The binder covers a patch on a bacterial phosphoesterase: a short helix carrying aromatic and acidic side chains, with neighbouring loops and part of a strand.

Target sequence: MLKILVLSDTHYYGNRSRCKELSTFIESCDKIFHLGDFISLEYYNSLKSTGKLLAVRGNNDFEIPSIKIEEDFIYNDFKIKLLHGHTENIDFLDYKFSDYNLILHGHIHHPYRSDRGSTIVASPGSVTSNRYVDYNSFMILTLDEKIDIEFVKTKS

Starting binder: QRPLTPKERARRRVVERLARSFRESPGSRRMAELLEQLQELAALPSLSPAQEARFDRLLEQYGEAQRQQ

In silico complex, binder last:
């Protein structure tokens, strides 16, 4: 069993207050996925220092060297694609990445899940700046015999 | 007939999803024309490399037309 904190579009820079709910999960989860738009190098480095981070580049991550636009993660028979999604049509991701079990993306600033055959396309939303809903959010991903996705609401 | 590959299944799935969406909320005439061509290709049991390239171009054009709605 693997428990993963999935973040996107945190948009932390300068003095912006951190989401308090995250610190417990940063400690307890085995991995942290950040799907892009950190934005600051300082926040990126803070997550990188945990030794748990797998990250992809968002369209606003100008300060962060050496993160890729896409990453693959494999655990047991689960093949997972990570990307920010700013260069893609979300409706076509399961076609483009047709041999993946899970495609995780950011960019849209709201929690999202679409089951498309044997592929799940999902996005955690943002802990700071969700649109269309009156809460902010992140995702807890559990990989065991099945893929389990929990959306966690936070105060905006 | 052999089992479909993941790509072949995904091609049929994406076109069926677009067709359902179009029936529920019709788009432009261009979108309708592109969808018809996508449906014709997705109905084939397999595509040649040239047909796969054409499918990908049509899908990109459909996405562009959606964004202009």
């Amino acid at each position: 069993m693997l428990k993963i904190l999935v973040l996107s579009d945190t948009h932390y820079y300068g003095n912006r207050s951190r989401c308090k709910e995250l610190s417990t999960f940063i400690e307890s989860c085995d991995k942290i996925f950040h799907l892009g738009d950190f934005i600051s190098l300082e926040y990126y480095n803070s997550l990188k220092s945990t030794g748990k981070l797998l990250a992809v580049r968002g369209n606003n991550d100008f300060e962060i060297p050496s993160i890729k636009i896409e990453e693959d993660f494999i655990y047991n028979d689960f093949k997972i694609k990570l990307l920010h999604g700013h260069t893609e049509n979300i409706d076509f991701l399961d076609y483009k990445f047709s041999d993946y079990n899970l495609i995780l993306h950011g960019h849209i600033h709201h929690p999202y899940r679409s089951d498309r055959g044997s592929t799940i396309v999902a996005s955690p939303g943002s802990v700071t700046s969700n649109r269309y809903v009156d809460y902010n959010s992140f995702m807890i991903l559990t990989l065991d015999e099945k893929i389990d996705i929990e959306f966690v609401k936070t105060k905006s | 007939q052999r089992p479909l590959t993941p790509k072949e299944r995904a091609r049929r799935r994406v076109v069926e999803r677009l067709a359902r969406s179009f029936r529920e909320s019709p788009g432009s005439r261009r979108m309708a024309e592109l969808l018809e061509q996508l449906q014709e290709l997705a109905a084939l049991p397999s595509l040649s490399p040239a047909q796969e390239a054409r499918f990908d171009r049509l899908l990109e054009q459909y996405g562009e037309a959606q964004r202009q709605q």

Every structure here is computed, and every change in binding is a prediction rather than a measurement.

The binder, a 69-residue miniprotein, meets this patch with helices 1 and 3. All substitutions are in the binder, and residues numbered 89 or higher belong to the target. Each mutant is built on the running best and compared with it.

## Mutant 1

In helix 1, Pro6 rests against the target's Ser98 and Asp99, Arg11 against Tyr95, and Leu18 against Phe92. With Pro6Ala + Arg11Pro + Leu18His, would the complex be more or less stable?

Result: Much less stable, by prediction, with no reliable pose. Proline probably disrupts the helix, and histidine makes a nonpolar contact more polar, but their effects cannot be separated.

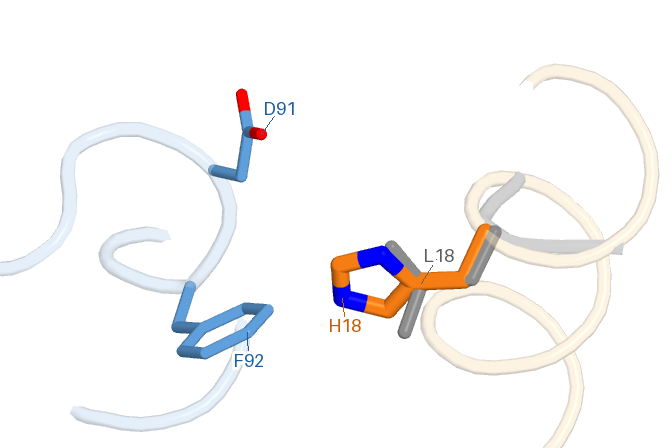
Leu18His laid onto the earlier pose near Asp91 and Phe92, with the old side chain gray, the new one orange and target residues blue. Here and below, any dashes link polar atoms that lie close in one sampled model; a bond that most other predictions lack is treated as absent in the text.

## Mutant 2

Pro6 touches Ser98 and Asp99, and Val14 touches Phe92 and Tyr95. Arg17 hydrogen-bonds to the Asp91 backbone, forms a salt bridge with Asp94 and lies against the like-charged Arg116. Does Pro6Asp + Val14Leu + Arg17Tyr tighten or loosen binding?

Result: The model suggests it loosens. Leu14 keeps both aromatic contacts, and Tyr17 hydrogen-bonds to Asp91, as does the binder's Gln66, while its Tyr62 reaches Phe92. However, position 17 loses its salt bridge and Asp6 only grazes its neighbours. Poorer charge matching on an acidic surface may be the cost.

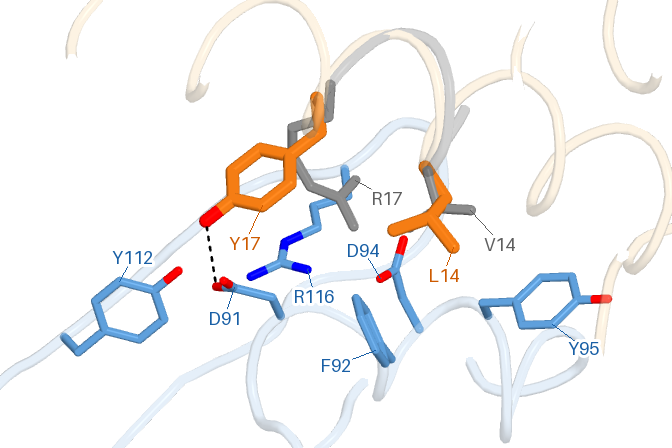
Arg17Tyr and Val14Leu with Asp91, Phe92, Asp94, Tyr95 and Arg116.

## Mutant 3

Lys7 lies along Tyr95 and hydrogen-bonds to its backbone. Val14 and helix 3's Phe55 touch the same residue. If we can only afford improvements in binding, does Lys7Arg + Val14Ala + Phe55Glu qualify?

Result: It doesn't; predicted binding falls sharply, and the binder cannot be placed with confidence. Alanine and glutamate plausibly strip nonpolar cover from Tyr95.

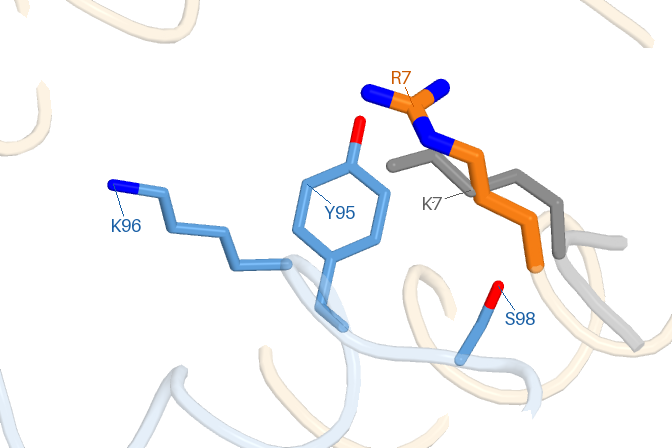
Lys7Arg beside Tyr95, Lys96 and Ser98.

## Mutant 4

Val14 sits against both Phe92 and Tyr95. Does Val14Tyr outperform the running best?

Result: No, it is predicted to underperform badly, with no dependable pose. A large, rigid ring probably cannot fit between the helix and these aromatics.

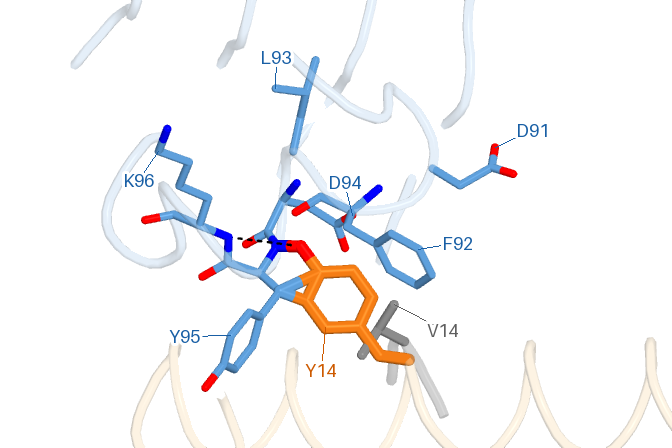
Val14Tyr with target residues Asp91 to Lys96.

## Mutant 5

Ala10, in helix 1, nestles against Tyr95 and Ser98. How does binding shift, if at all, with Ala10Tyr?

Result: It shifts far downward in the prediction, and no convincing complex emerges. The helix likely approaches too closely here to admit so large a side chain.

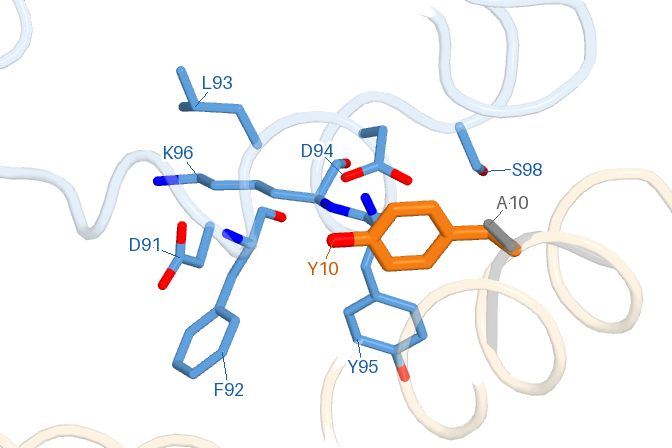
Ala10Tyr laid onto the earlier pose near Asp94, Tyr95 and Ser98.

## Mutant 6

Return to Val14 and its partners, Phe92 and Tyr95. Would Val14Leu alone make the complex more or less stable?

Result: More stable, as modelled, and this becomes the running best. Leucine keeps both contacts, although Lys7 loses its hydrogen bond and Arg13 its salt bridge to Asp94. Slightly longer than valine and more flexible than tyrosine, leucine may fill the space better; it also favors helices. Mutant 2's setback therefore probably comes from its other substitutions.

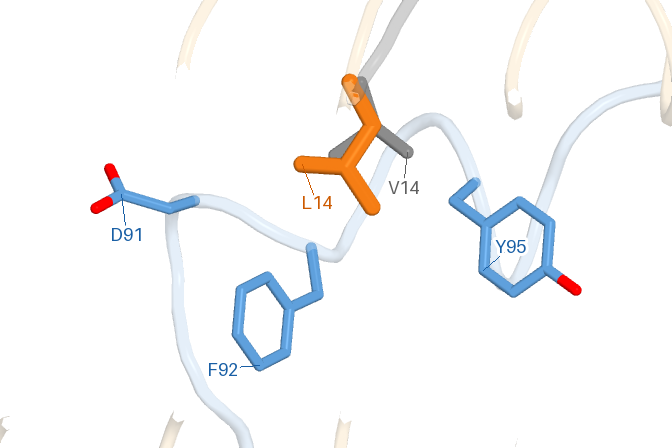
Val14Leu with Asp91, Phe92 and Tyr95.

## Mutant 7

Lys7 and Arg11 flank Tyr95, while Leu59 in helix 3 touches both Phe92 and Tyr95. With Lys7Leu + Arg11Trp + Leu59Ile, is binding tightened or loosened?

Result: Greatly loosened, by the look of the prediction, which settles on no trustworthy pose. Added hydrophobicity is apparently not enough, though no single substitution can be blamed.

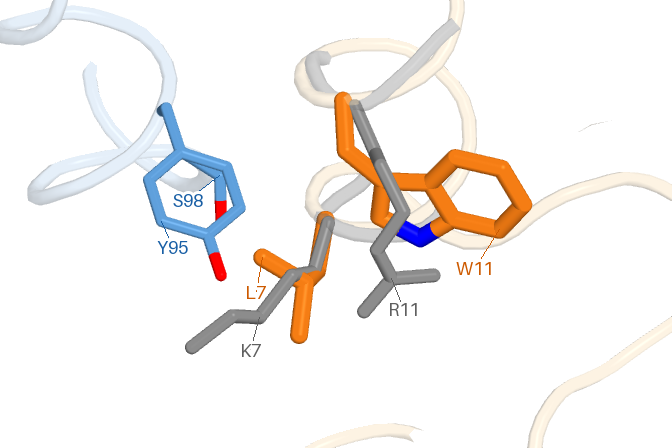
Lys7Leu and Arg11Trp near Tyr95 and Ser98.

## Mutant 8

Gln1, at the binder's N-terminus, makes no lasting contact with the target. On a budget reserved for better binding, does Gln1Gly qualify?

Result: It doesn't; predicted binding is essentially flat. Glycine makes no steady contact either, so Gln1 stays.

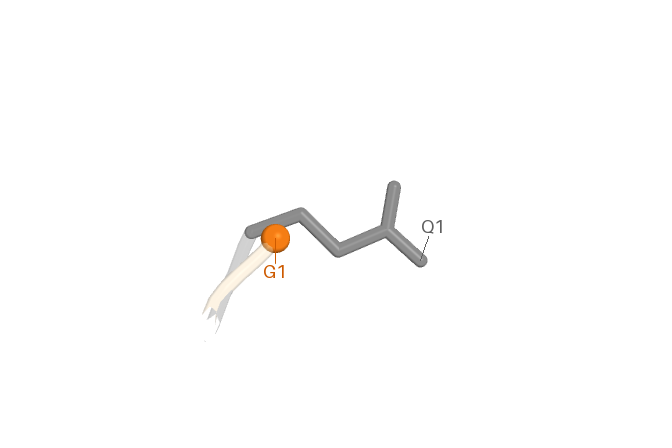
Gln1Gly, with no target residue close enough to draw.

## Mutant 9

Pro6 now touches Ser98. In helix 3, Leu58 has no steady target partner, and Gln66 hydrogen-bonds to Asn89. Does Pro6Lys + Leu58Val + Gln66Arg outperform the running best?

Result: Yes, it is predicted to outperform, and all three substitutions carry forward. Lys6 still touches Ser98, and Val58 stays out of contact. Arg66 keeps the Asn89 hydrogen bond and adds a salt bridge to Asp91, a plausible source of the gain, though it is not tested alone.

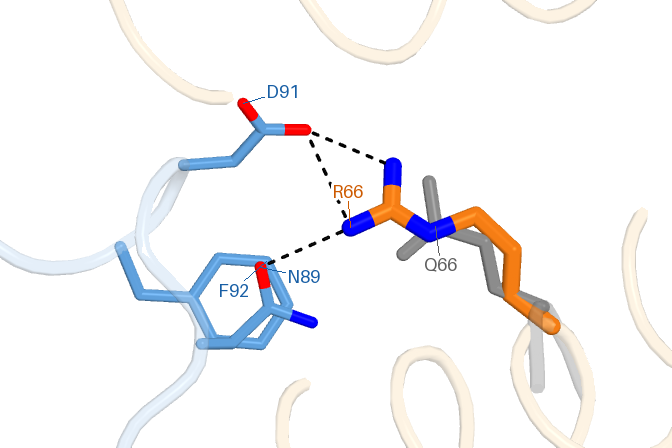
Gln66Arg with Asn89, Asp91 and Phe92.

## Mutant 10

Lys7 lies along Tyr95. Which way, if any, does binding shift with Lys7Glu?

Result: Computed binding shifts steeply downward. Glu7 only brushes Tyr95 and Ser98. The shorter side chain likely covers the ring poorly, and its negative charge may be unwelcome on this acidic patch.

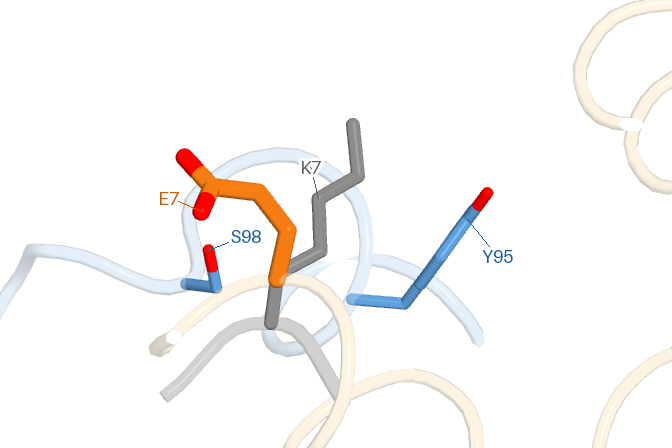
Lys7Glu beside Tyr95 and Ser98.

## Mutant 11

Leu44 sits in a binder loop without steady target contact. Would Leu44Lys make the complex more or less stable?

Result: About equally stable, by prediction, so Leu44 stays. Lysine finds no partner either, suggesting that positive charge does little away from the interface.

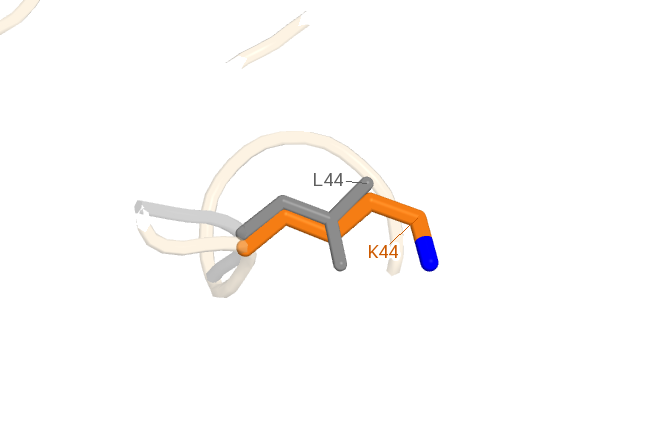
Leu44Lys, with no target residue close enough to draw.

## Mutant 12

Lys7 and Phe55 contact Tyr95, while Gly63 in helix 3 skims Asn89 and Phe92. Does Lys7Glu + Phe55Ile + Gly63Asn tighten or loosen binding?

Result: The model points to marked loosening and offers no firm pose. Lys7Glu is damaging by itself, so we learn little about the other two.

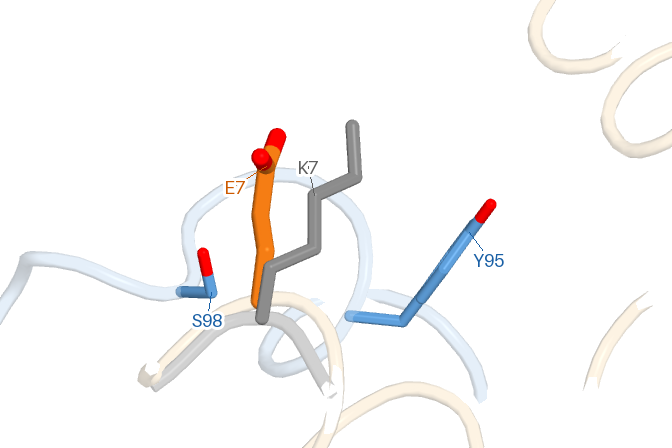
Lys7Glu near Tyr95 and Ser98.

## Mutant 13

Leu59 spans Phe92 and Tyr95. If only gains in binding earn a place, does Leu59Ile qualify?

Result: It doesn't; predicted binding drops heavily. Ile59 keeps Phe92 but loses Tyr95. Isoleucine is the same size as leucine but branches nearer the backbone, which probably denies it the reach to touch both rings.

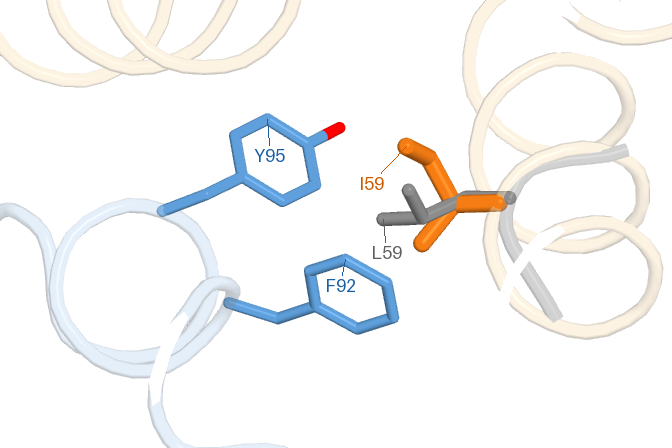
Leu59Ile with Phe92 and Tyr95.

## Mutant 14

Lys7 and Leu59 touch Tyr95, and Arg17 bonds to Asp94 and the Asp91 backbone. Does Lys7Met + Arg17Gln + Leu59Ile outperform the running best?

Result: No, it is expected to underperform by a wide margin, and its placement is uncertain. Leu59Ile could account for that alone, though glutamine also cannot form Arg17's salt bridge.

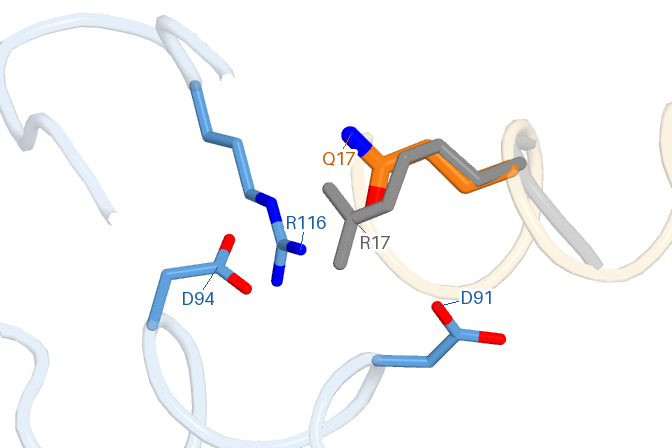
Arg17Gln laid onto the earlier pose near Asp91, Asp94 and Arg116.

## Mutant 15

Again take Lys7 on Tyr95, Arg17 paired with Asp94, and Leu59 across both aromatics. How does binding shift, if at all, with Lys7Glu + Arg17Leu + Leu59Phe?

Result: Far downward, in the model, with no credible pose. Lys7Glu may suffice to explain it; leucine also removes the charge at 17, and phenylalanine may crowd position 59.

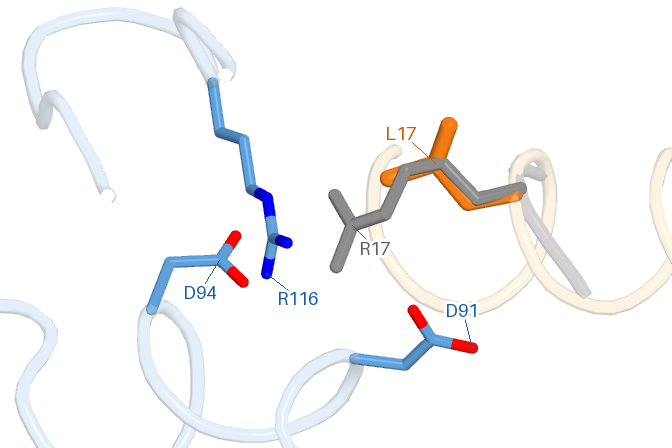
Arg17Leu laid onto the earlier pose near Asp91, Asp94 and Arg116.

## Mutant 16

Arg11 leans on Tyr95, while neighbouring Arg12 and helix 3's Glu52 have no steady target contact. With Arg11Leu + Arg12Lys + Glu52Met, would the complex be more or less stable?

Result: More stable, by prediction, and all three are kept. Leu11 retains the Tyr95 contact, Met52 joins it, and Lys7 now also reaches Ser98; Lys12 finds no partner. A fuller nonpolar enclosure of Tyr95 is the likely reason, although the credit cannot be divided.

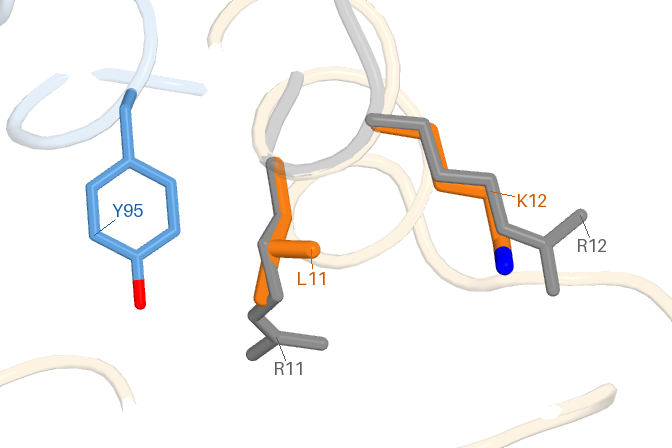
Arg11Leu and Arg12Lys with Tyr95.

## What the target wants

Mutant 16 is the best design overall, with a confidently modelled interface and predicted binding far better than the start. It carries Pro6Lys + Arg11Leu + Arg12Lys + Val14Leu + Glu52Met + Leu58Val + Gln66Arg.

Final binder: QRPLTKKERALKRLVERLARSFRESPGSRRMAELLEQLQELAALPSLSPAQMARFDRVLEQYGEARRQQ

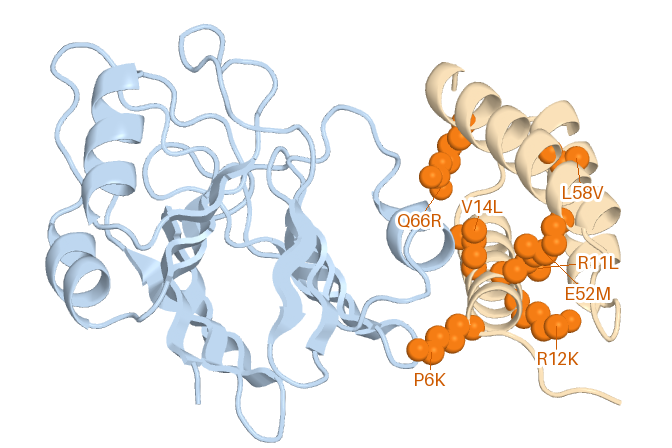
The final complex, with the target pale blue, the binder pale orange and side chains that differ from the start as orange spheres.

The predictions favor a close-fitting nonpolar cradle for the target's Phe92 and Tyr95. The binder's Leu14 and Leu59 span both rings, Leu18 covers Phe92, and Ala10, Leu11, Met52 and Phe55 surround Tyr95. Lys7 lies along Tyr95 and, in the final model, hydrogen-bonds to its backbone, while Asp56 also hydrogen-bonds to that tyrosine.

At the edges, they favor positive side chains facing the target's acids, Arg17 at Asp94 and Arg66 at Asp91, though neither is tested alone.

The clearest things to avoid are bulky rings at 10 and 14, isoleucine at 59 and glutamate at 7, while proline within helix 1 is suspect. On this surface, the predictions reward side chains whose shape and charge fit their particular target neighbours.